User: The target is endoribonuclease YbeY from an Actinomycetes bacterium: MTVELVNRSGALIPENEIVSLIDFGIGYMELNPECEISMSFVDVQEMEELHIKWMQEDGPTDVLSFPMDMPEKKGDVVTLGDIVISPAVAAKQALDAGHSTEHEMYILVTHGLLHILGYDHADKDEEKIMFALQEKIVEEWKNK

The starting design is an antibody Fv: VH: EVQLQESGTELVKPGASVKISCKASGYTLYGDQFHWVKQRPEQGLEWIGYIYLNDGDTKYNEKFKVKATLTADQSSSTAYMQLNSLTSEDSAVYFCKRVESGGGDRAYWGQGTTLTVSS VL: DIELTQSPSSLSASLGGKVTITCKASQDIKEYLGWYQHKPGKGPRLLIHYADHLQPGIPSRFRGSGSGRDYSFSISNLEGGDIATYYCLQLRNGRTFGGGTKLEIK

Predicted complex (target, then binder):
Amino acid sequence: MTVELVNRSGALIPENEIVSLIDFGIGYMELNPECEISMSFVDVQEMEELHIKWMQEDGPTDVLSFPMDMPEKKGDVVTLGDIVISPAVAAKQALDAGHSTEHEMYILVTHGLLHILGYDHADKDEEKIMFALQEKIVEEWKNK
Amino acid sequence: EVQLQESGTELVKPGASVKISCKASGYTLYGDQFHWVKQRPEQGLEWIGYIYLNDGDTKYNEKFKVKATLTADQSSSTAYMQLNSLTSEDSAVYFCKRVESGGGDRAYWGQGTTLTVSS
Amino acid sequence: DIELTQSPSSLSASLGGKVTITCKASQDIKEYLGWYQHKPGKGPRLLIHYADHLQPGIPSRFRGSGSGRDYSFSISNLEGGDIATYYCLQLRNGRTFGGGTKLEIK
């Protein structure tokens, strides 16, 4: 078990599916299956406090990611980082996007994982790579 | 590479209104925040407010609640600020700032829009 | 409303020197304070968040410190590229910039 998950949000979340998705994503990215990720689901107030503290931005956001260690060679076991999600913000985004809150959380979890692994969308080439990976991971996970 | 493009310089008459825009390029997640900051050379920086791209929720500096109206068009990834009842005090450079949602939390600044309110 | 008193309003210093800028809040802001560098024609650049956390890519010669109402920002080993106006910003309640400090290097 490589995922530590804590739900402090007060919302119901699909914990088993989220753990399954992260485990799948770690394998898809060819990382050691014993690599660790911590996940926290928080309410709007806690997210707002974290957003100010770590990013100097106010207002709640959907996900925060905190990279820790990266594997230096194939097969390394490391603690990759922490992902923090607001189910309440995800629900608002899902409504506007026209899909379920659960689907939105799958997208956000995968996006956060890729950021922890060093992917970004600062330019057009990075954007194409990162979002193609994100789509592929979620789609293949759903079809497994 | 340009990630955030503001509309061009504006010259307007007192009493008029102006609407300036801030368009994000690249992939935009729905939950991005767009901020506006006013800069006058001798007055420093003042934060005006922000808007969430996805649902249009806003937060304003109390000083600007009447002067400014923030809106957003999610489909074009564009934030807008309308300034009403213009006076010479509104002549400034206006910067937009995009804060990405989605875990990277990268912030981008526009190039600034110069507004001149002529007497 | 939270006010920030930033001092001094201007500084002149030599290459290789050190400067210190202070920012005093009207009430306890619980370290919710950032330091920005602003150069003409560009947007402000965040250097330090949460009073003393250096942003990625910012050299360690920039430092922040403080707590409660009293905060400091310093630049060591000054370089020509440090010519700018520096602002503190609080986010404890709303957003308030300090008055700014214009740094010149002679």

How does it sit?

Model: Every structure and outcome here is computed, with no experiment behind it. Binder residues carry HC or LC, for heavy or light chain, and all others are the target's. Numbering is sequential along each chain.

The glycine-rich CDR-H3 lies against Asp62, Val63, His111 and His115, hydrogen bonding through its backbone. HC Lys97, HC Lys59 and LC Arg95 form salt bridges with the acidic loop at Glu57 and Asp58. CDR-H2 reaches the helix bearing Lys92 and Asp96, while the light chain covers Ile52 to Gln56.

User: What about HC Asn54 to Tyr, HC Asp57 to Ile and HC Glu100 to Thr?

Model: This mutant is predicted to bind far worse. The original side chains hydrogen bond to Asp96, pair with Lys92 and hydrogen bond to His121, respectively. Losing those polar partners may be costly, but the mutant has no reliable placement to inspect. The starting design remains the incumbent.

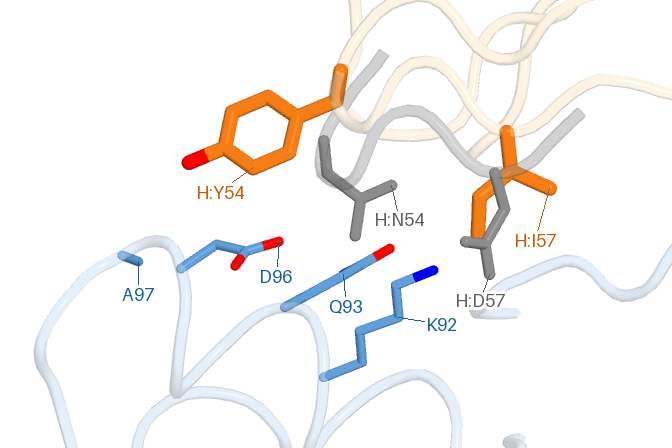
HC Asn54 to Tyr and HC Asp57 to Ile near Lys92 and Asp96, with old side chains gray, new ones orange and target residues blue. Only one of the repeated predictions is pictured each time, with dashes for its possible hydrogen bonds; a bond that most other predictions lack is treated as absent in the text.

User: And HC Asn54 to Ile with HC Arg106 to Asn?

Model: The pair is expected to hurt. HC Ile54 rests against Asp96 without the former hydrogen bond. In CDR-H3, HC Asn106 only hydrogen bonds to Asp120, where arginine makes a salt bridge and touches Ala122. That acidic spot may prefer a positive partner. Neither replacement is kept.

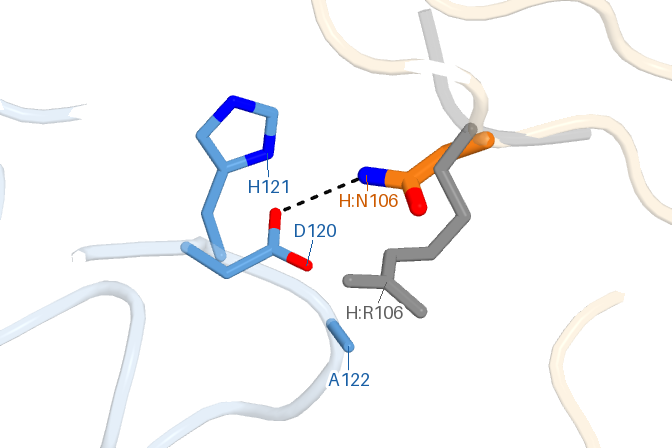
HC Arg106 to Asn beside Asp120, His121 and Ala122.

User: How does HC Asn54 to Leu with HC Gly104 to Arg fare?

Model: It is predicted to bind better and becomes the incumbent. HC Leu54 trades the Asp96 hydrogen bond for packing against Gln93 and Asp96. HC Arg104 puts a long cation where there was no side chain, lying along His115, bonding to its backbone and pairing with Asp120. Nearby, HC Gly103 gains a backbone bond to Ser65. The added charge pairing plausibly helps, though either replacement could be responsible.

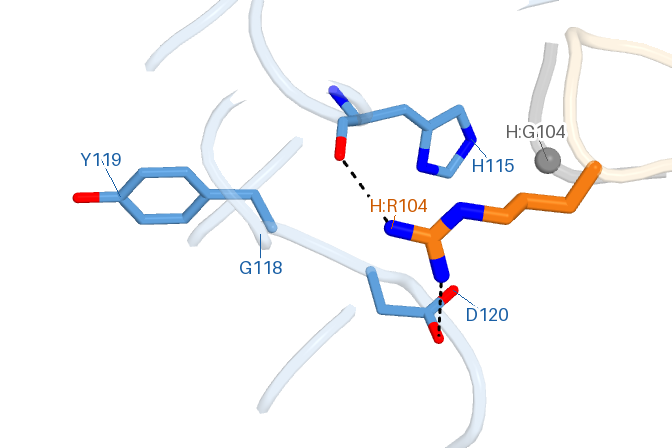
HC Gly104 to Arg with His115, Tyr119 and Asp120.

User: What happens with HC Leu29 to His and HC Arg106 to Tyr?

Model: Binding is much less likely, by the model, and the incumbent stays. HC Leu29 in CDR-H1 nestles against His111 and Phe131, where a polar ring may fit poorly, and tyrosine cannot reproduce the Asp120 salt bridge. Both reasons are guesses, since the mutant's position is uncertain.

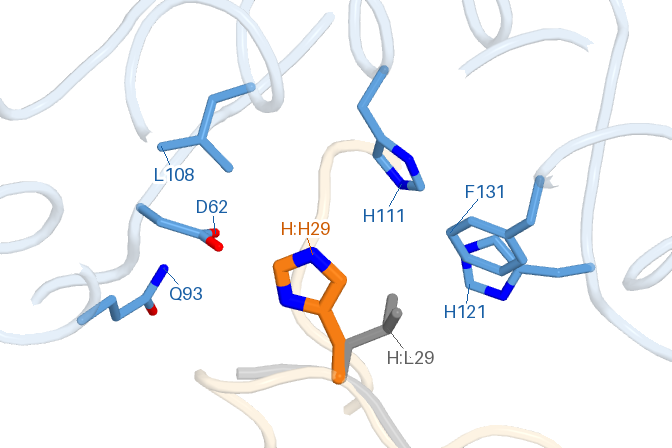
HC Leu29 to His near His111 and Phe131.

User: Take HC Tyr30 to Thr and HC Gln33 to Ile, both in CDR-H1.

Model: These are computed to be strongly unfavorable and are dropped. HC Tyr30 has no lasting contact in the incumbent, but HC Gln33 hydrogen bonds to the Asp58 backbone, which an isoleucine side chain cannot do. That may matter, although no dependable complex emerges to show it.

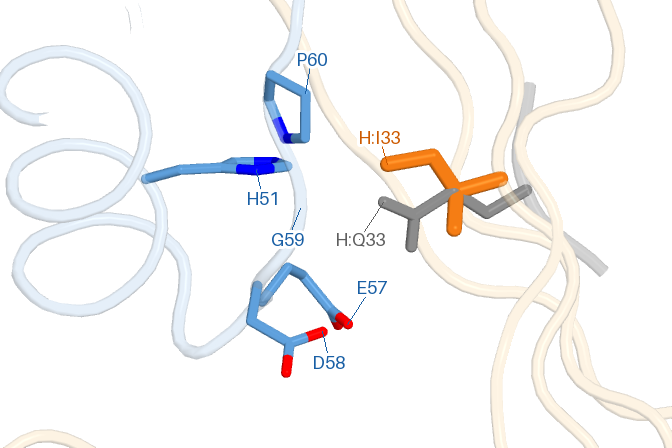
HC Gln33 to Ile beside Glu57, Asp58 and Gly59.

User: What about HC Tyr30 to Lys with LC Leu89 to Gln?

Model: This mutant is expected to be a stronger binder, and both replacements carry forward. Unlike the tyrosine, HC Lys30 engages the target, lying against Gln93 and reaching Glu104 for a salt bridge. In CDR-L3, a glancing contact with Gln56 becomes hydrogen bonding through both the backbone and side chain of LC Gln89. Either new connection could account for the gain.

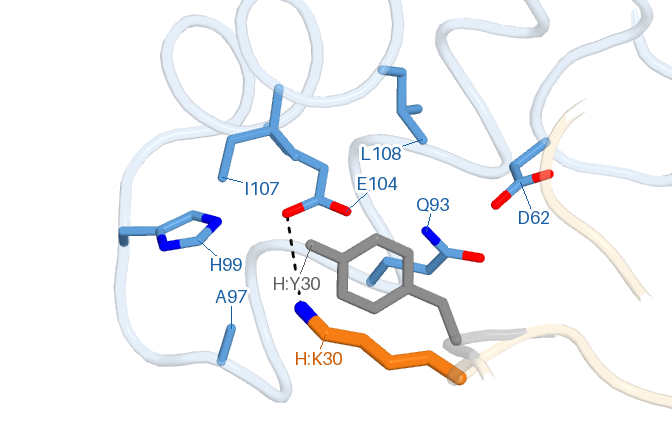
HC Tyr30 to Lys near Gln93 and Glu104.

User: And HC Tyr50 to Asn with HC Tyr52 to Met, in CDR-H2?

Model: The model makes this mutant less likely to bind, so the incumbent holds. HC Tyr50 leans on Asp58 and HC Tyr52 hydrogen bonds to the Pro60 backbone, but neither successor keeps a stable contact. HC Gln33 and HC Lys59 also release Asp58, suggesting that removing both rings loosens the hold on this loop.

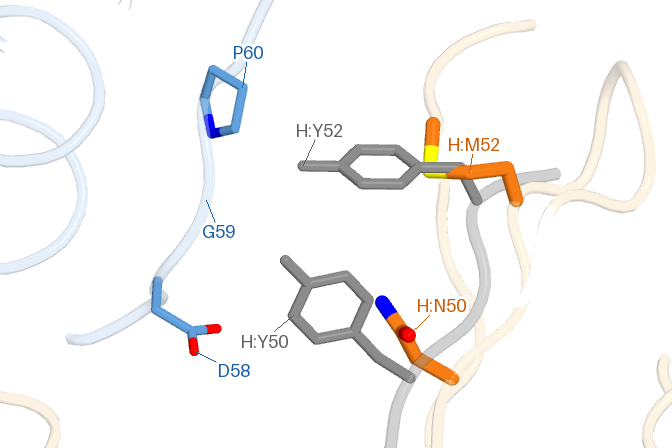
HC Tyr50 to Asn and HC Tyr52 to Met along Asp58, Gly59 and Pro60.

User: How about HC Gly31 to Thr and LC Arg95 to Asn?

Model: Together they are expected to help, giving a new incumbent. Glycine only brushes Gln93, whereas HC Thr31 hydrogen bonds to it and packs against Val89, a good use of a side chain bearing both hydroxyl and methyl groups. LC Asn95 gives up the salt bridges to Glu57 and Asp58, so those appear dispensable here. HC Arg104 also gains hydrogen bonds to His115 and the Tyr119 backbone.

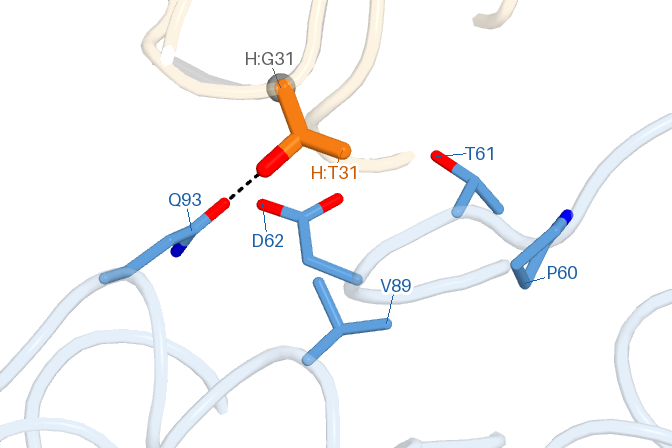
HC Gly31 to Thr near Val89 and Gln93.

User: What of HC Tyr50 to Asn, HC Asp55 to Trp and LC Gln89 back to Leu?

Model: The combination is computed to be favorable and takes over as incumbent. HC Trp55 exchanges a salt bridge with Lys92 for packing against Val89 and Lys92, whose long carbon chain can support a broad ring. HC Asn50 loses touch with Asp58 and Gly59, and LC Leu89 keeps only the backbone bond to Gln56. Tryptophan is a plausible source of the gain, though it is not isolated. HC Asn50 is evidently tolerable here, with HC Tyr52 still in place.

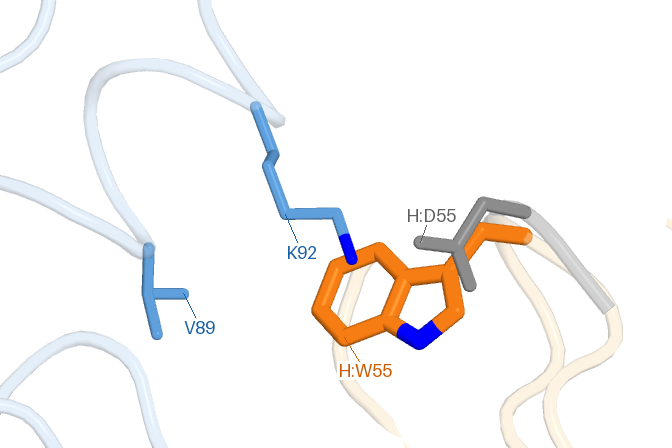
HC Asp55 to Trp beside Val89 and Lys92.

User: What do HC Ser101 to Thr and HC Gly103 to Asn do in CDR-H3?

Model: They are expected to hurt badly and are not kept. HC Thr101 skims Thr61, much as serine does. HC Asn103 contacts Ser65 and His115 but loses glycine's backbone pairing with the strand at Val63 and Ser65. HC Thr31 also leaves Val89 and Gln93, so an added side chain may push the binder out of position.

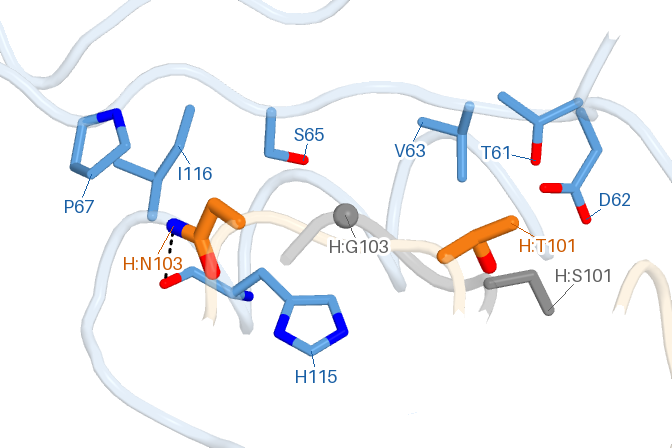
HC Gly103 to Asn and HC Ser101 to Thr near Val63, Ser65 and His115, with the old binder overlaid on the new pose.

User: And HC Gly102 to Ser with LC Leu33 to Phe?

Model: This is expected to be a much weaker binder, leaving the incumbent in place. HC Ser102 keeps the backbone bonds to Asp62, His111 and His115 and adds a side-chain bond to Asp62. LC Phe33 grazes Gln56 just as leucine does. CDR-L3 loses some contact with Gln56 and Glu57, but the contacts do not explain so large a drop.

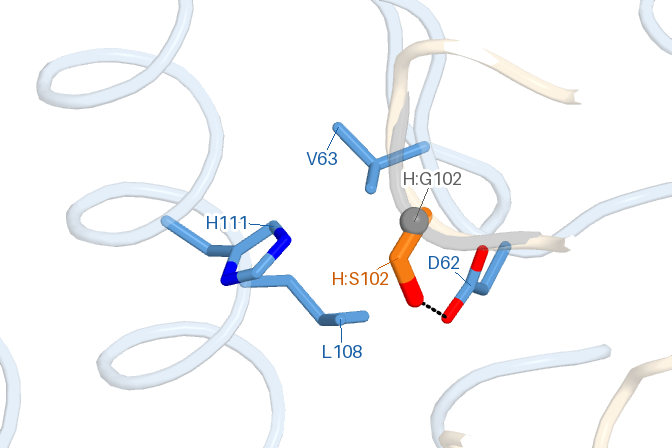
HC Gly102 to Ser among Asp62, Val63 and His111.

User: What about HC Lys30 to Trp and HC His35 to Tyr?

Model: Predicted binding is about the same, and the incumbent is retained. HC Trp30 extends the Gln93 contact to Ala97. HC Tyr35 hydrogen bonds to Asp58, where histidine only skirts Glu57. Losses elsewhere, at Trp54, Gln56 and Tyr119, may cancel those gains.

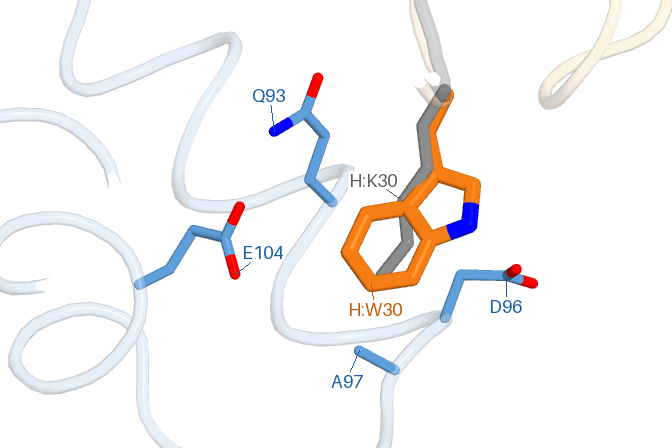
HC Lys30 to Trp near Gln93 and Ala97.

User: Consider HC Trp55 to Tyr with HC Asp105 to Arg.

Model: The pair is computed to be highly unfavorable and is set aside. HC Tyr55 keeps Lys92 but misses Val89. HC Asp105 hydrogen bonds to His51 and Thr61 and fits against Met55 and Leu64, while arginine retains only Met55. Neighboring CDR-H3 bonds to Ser65, His115 and Tyr119 also go, suggesting that a long cation suits this niche poorly.

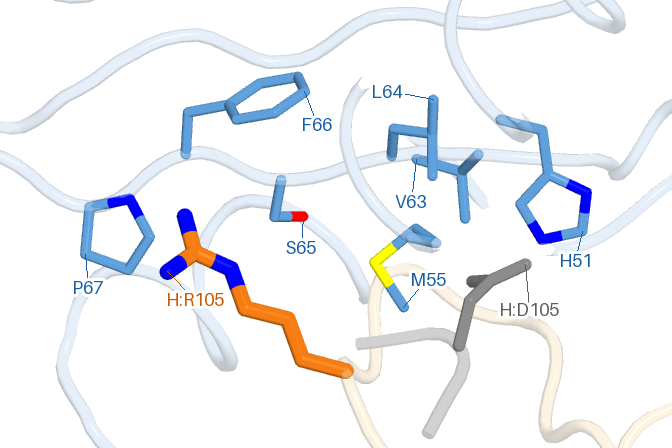
HC Asp105 to Arg near His51, Met55 and Leu64.

User: What if HC Trp55 to Tyr comes with HC Gln33 to Lys?

Model: That mutant is predicted to bind far worse, so the incumbent stands. HC Lys33 keeps the Asp58 backbone bond and adds salt bridges to Glu57 and Asp58. Yet HC Tyr55 again misses Val89, as does HC Thr31, and HC Tyr52 loses its packing against Pro60. Lost packing may outweigh the extra charge pairing.

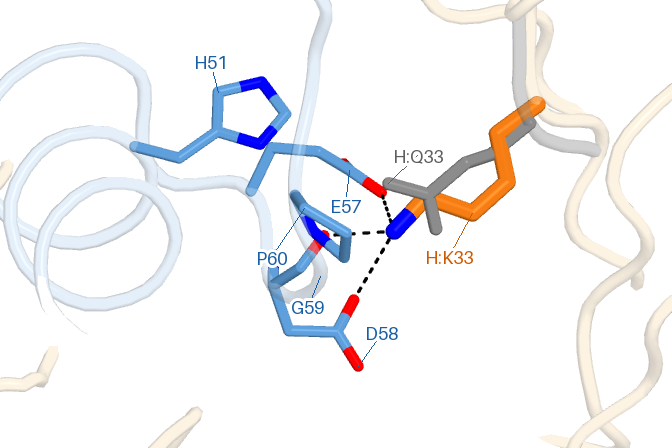
HC Gln33 to Lys beside Glu57 and Asp58.

User: How do HC Lys30 to Gln, HC Ser101 to Asp and HC Gly103 to Asp fare?

Model: By the model, the mutant is far less likely to bind, and none is kept. HC Gln30 adds a hydrogen bond to Gln93, HC Asp101 reaches His111 and His121, and HC Asp103 still bonds to Val63 and Ser65. However, HC Gly102 loses Asp62, and HC Thr31 slips off Val89 and Gln93. That slip also accompanies HC Asn103, hinting at crowding around the CDR-H3 tip.

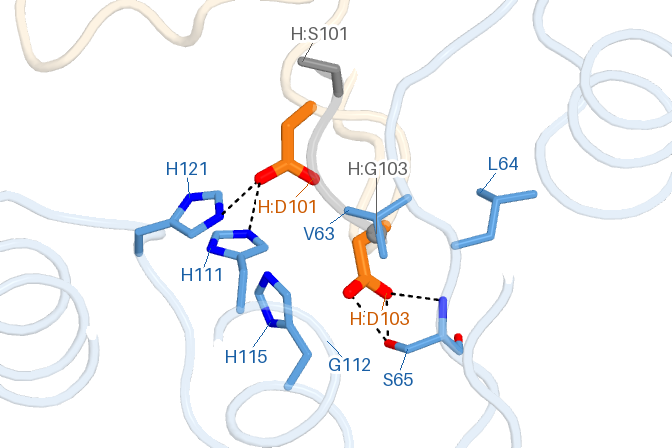
HC Gly103 to Asp and HC Ser101 to Asp near Ser65, His111, His115 and His121.

User: And HC Gly102 to Pro with HC Gly103 to Ile?

Model: They are expected to hurt severely, and the incumbent is unchanged. No trustworthy arrangement is found. Proline lacks a backbone NH and isoleucine is bulky and branched, so they probably cannot mimic the glycines' close backbone bonding from Asp62 to Ser65.

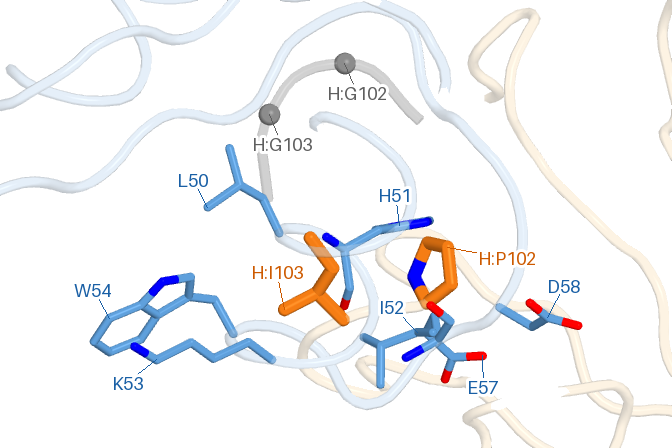
HC Gly102 to Pro and HC Gly103 to Ile, overlaid on the earlier design's pose, with target residues including His51, Trp54 and Glu57.

User: What about HC Leu54 to Tyr with LC Leu89 to Val?

Model: This mutant is expected to be a weaker binder and is not adopted. HC Tyr54 fails to keep leucine's contact with Gln93 and Asp96, and LC Val89 loses the backbone bond to Gln56. Leucine may simply match that helix surface better than a ring does.

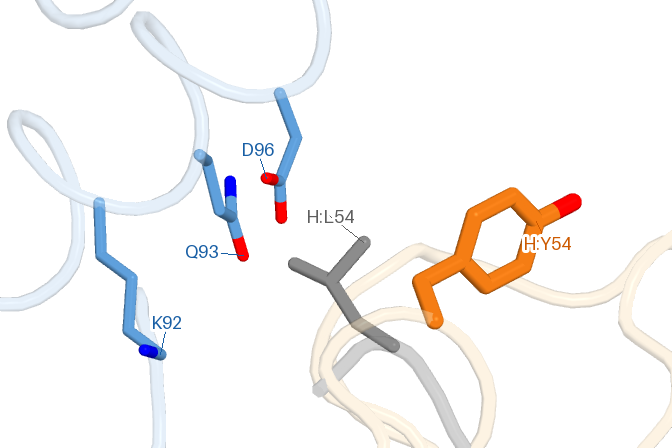
HC Leu54 to Tyr near Lys92, Gln93 and Asp96.

User: Which design is best overall, and what does this target want?

Model: The best is the incumbent that introduces HC Trp55: VH: EVQLQESGTELVKPGASVKISCKASGYTLKTDQFHWVKQRPEQGLEWIGNIYLLWGDTKYNEKFKVKATLTADQSSSTAYMQLNSLTSEDSAVYFCKRVESGGRDRAYWGQGTTLTVSS VL: DIELTQSPSSLSASLGGKVTITCKASQDIKEYLGWYQHKPGKGPRLLIHYADHLQPGIPSRFRGSGSGRDYSFSISNLEGGDIATYYCLQLRNGNTFGGGTKLEIK

It is predicted to bind far better than the start, with a confidently modelled interface. It carries HC Lys30, HC Thr31, HC Asn50, HC Leu54, HC Trp55, HC Arg104 and LC Asn95.

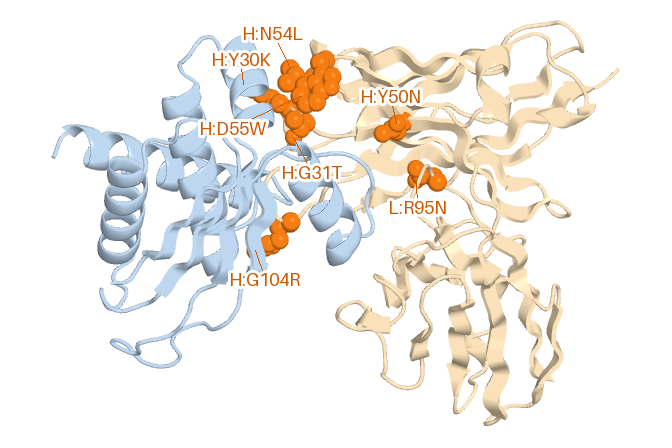
The whole final complex, with the target pale blue, the binder pale orange and side chains that differ from the start as orange spheres.

Because replacements come in groups, individual preferences are inferences. The predictions favor a CDR-H3 with HC Gly102 and HC Gly103 bonding through their backbones, HC Asp105 against His51 and Thr61, and HC Arg104 and HC Arg106 paired with Asp120.

Along the helix from Val89 to Asp96, they favor packing from HC Thr31, HC Leu54 and HC Trp55, with a long or large side chain such as Lys or Trp at HC position 30. The loop from Glu57 to Pro60 suits HC Gln33, HC Tyr52 and the existing HC Lys59 and HC Lys97, while light-chain aromatics and leucines cover Ile52 to Gln56.

They argue against side chains at HC positions 102 and 103, arginine at HC 105, tyrosine at HC 54 or HC 55, and giving up HC Arg106. Extra hydrogen bonds or salt bridges are not expected to pay when the surrounding fit is lost.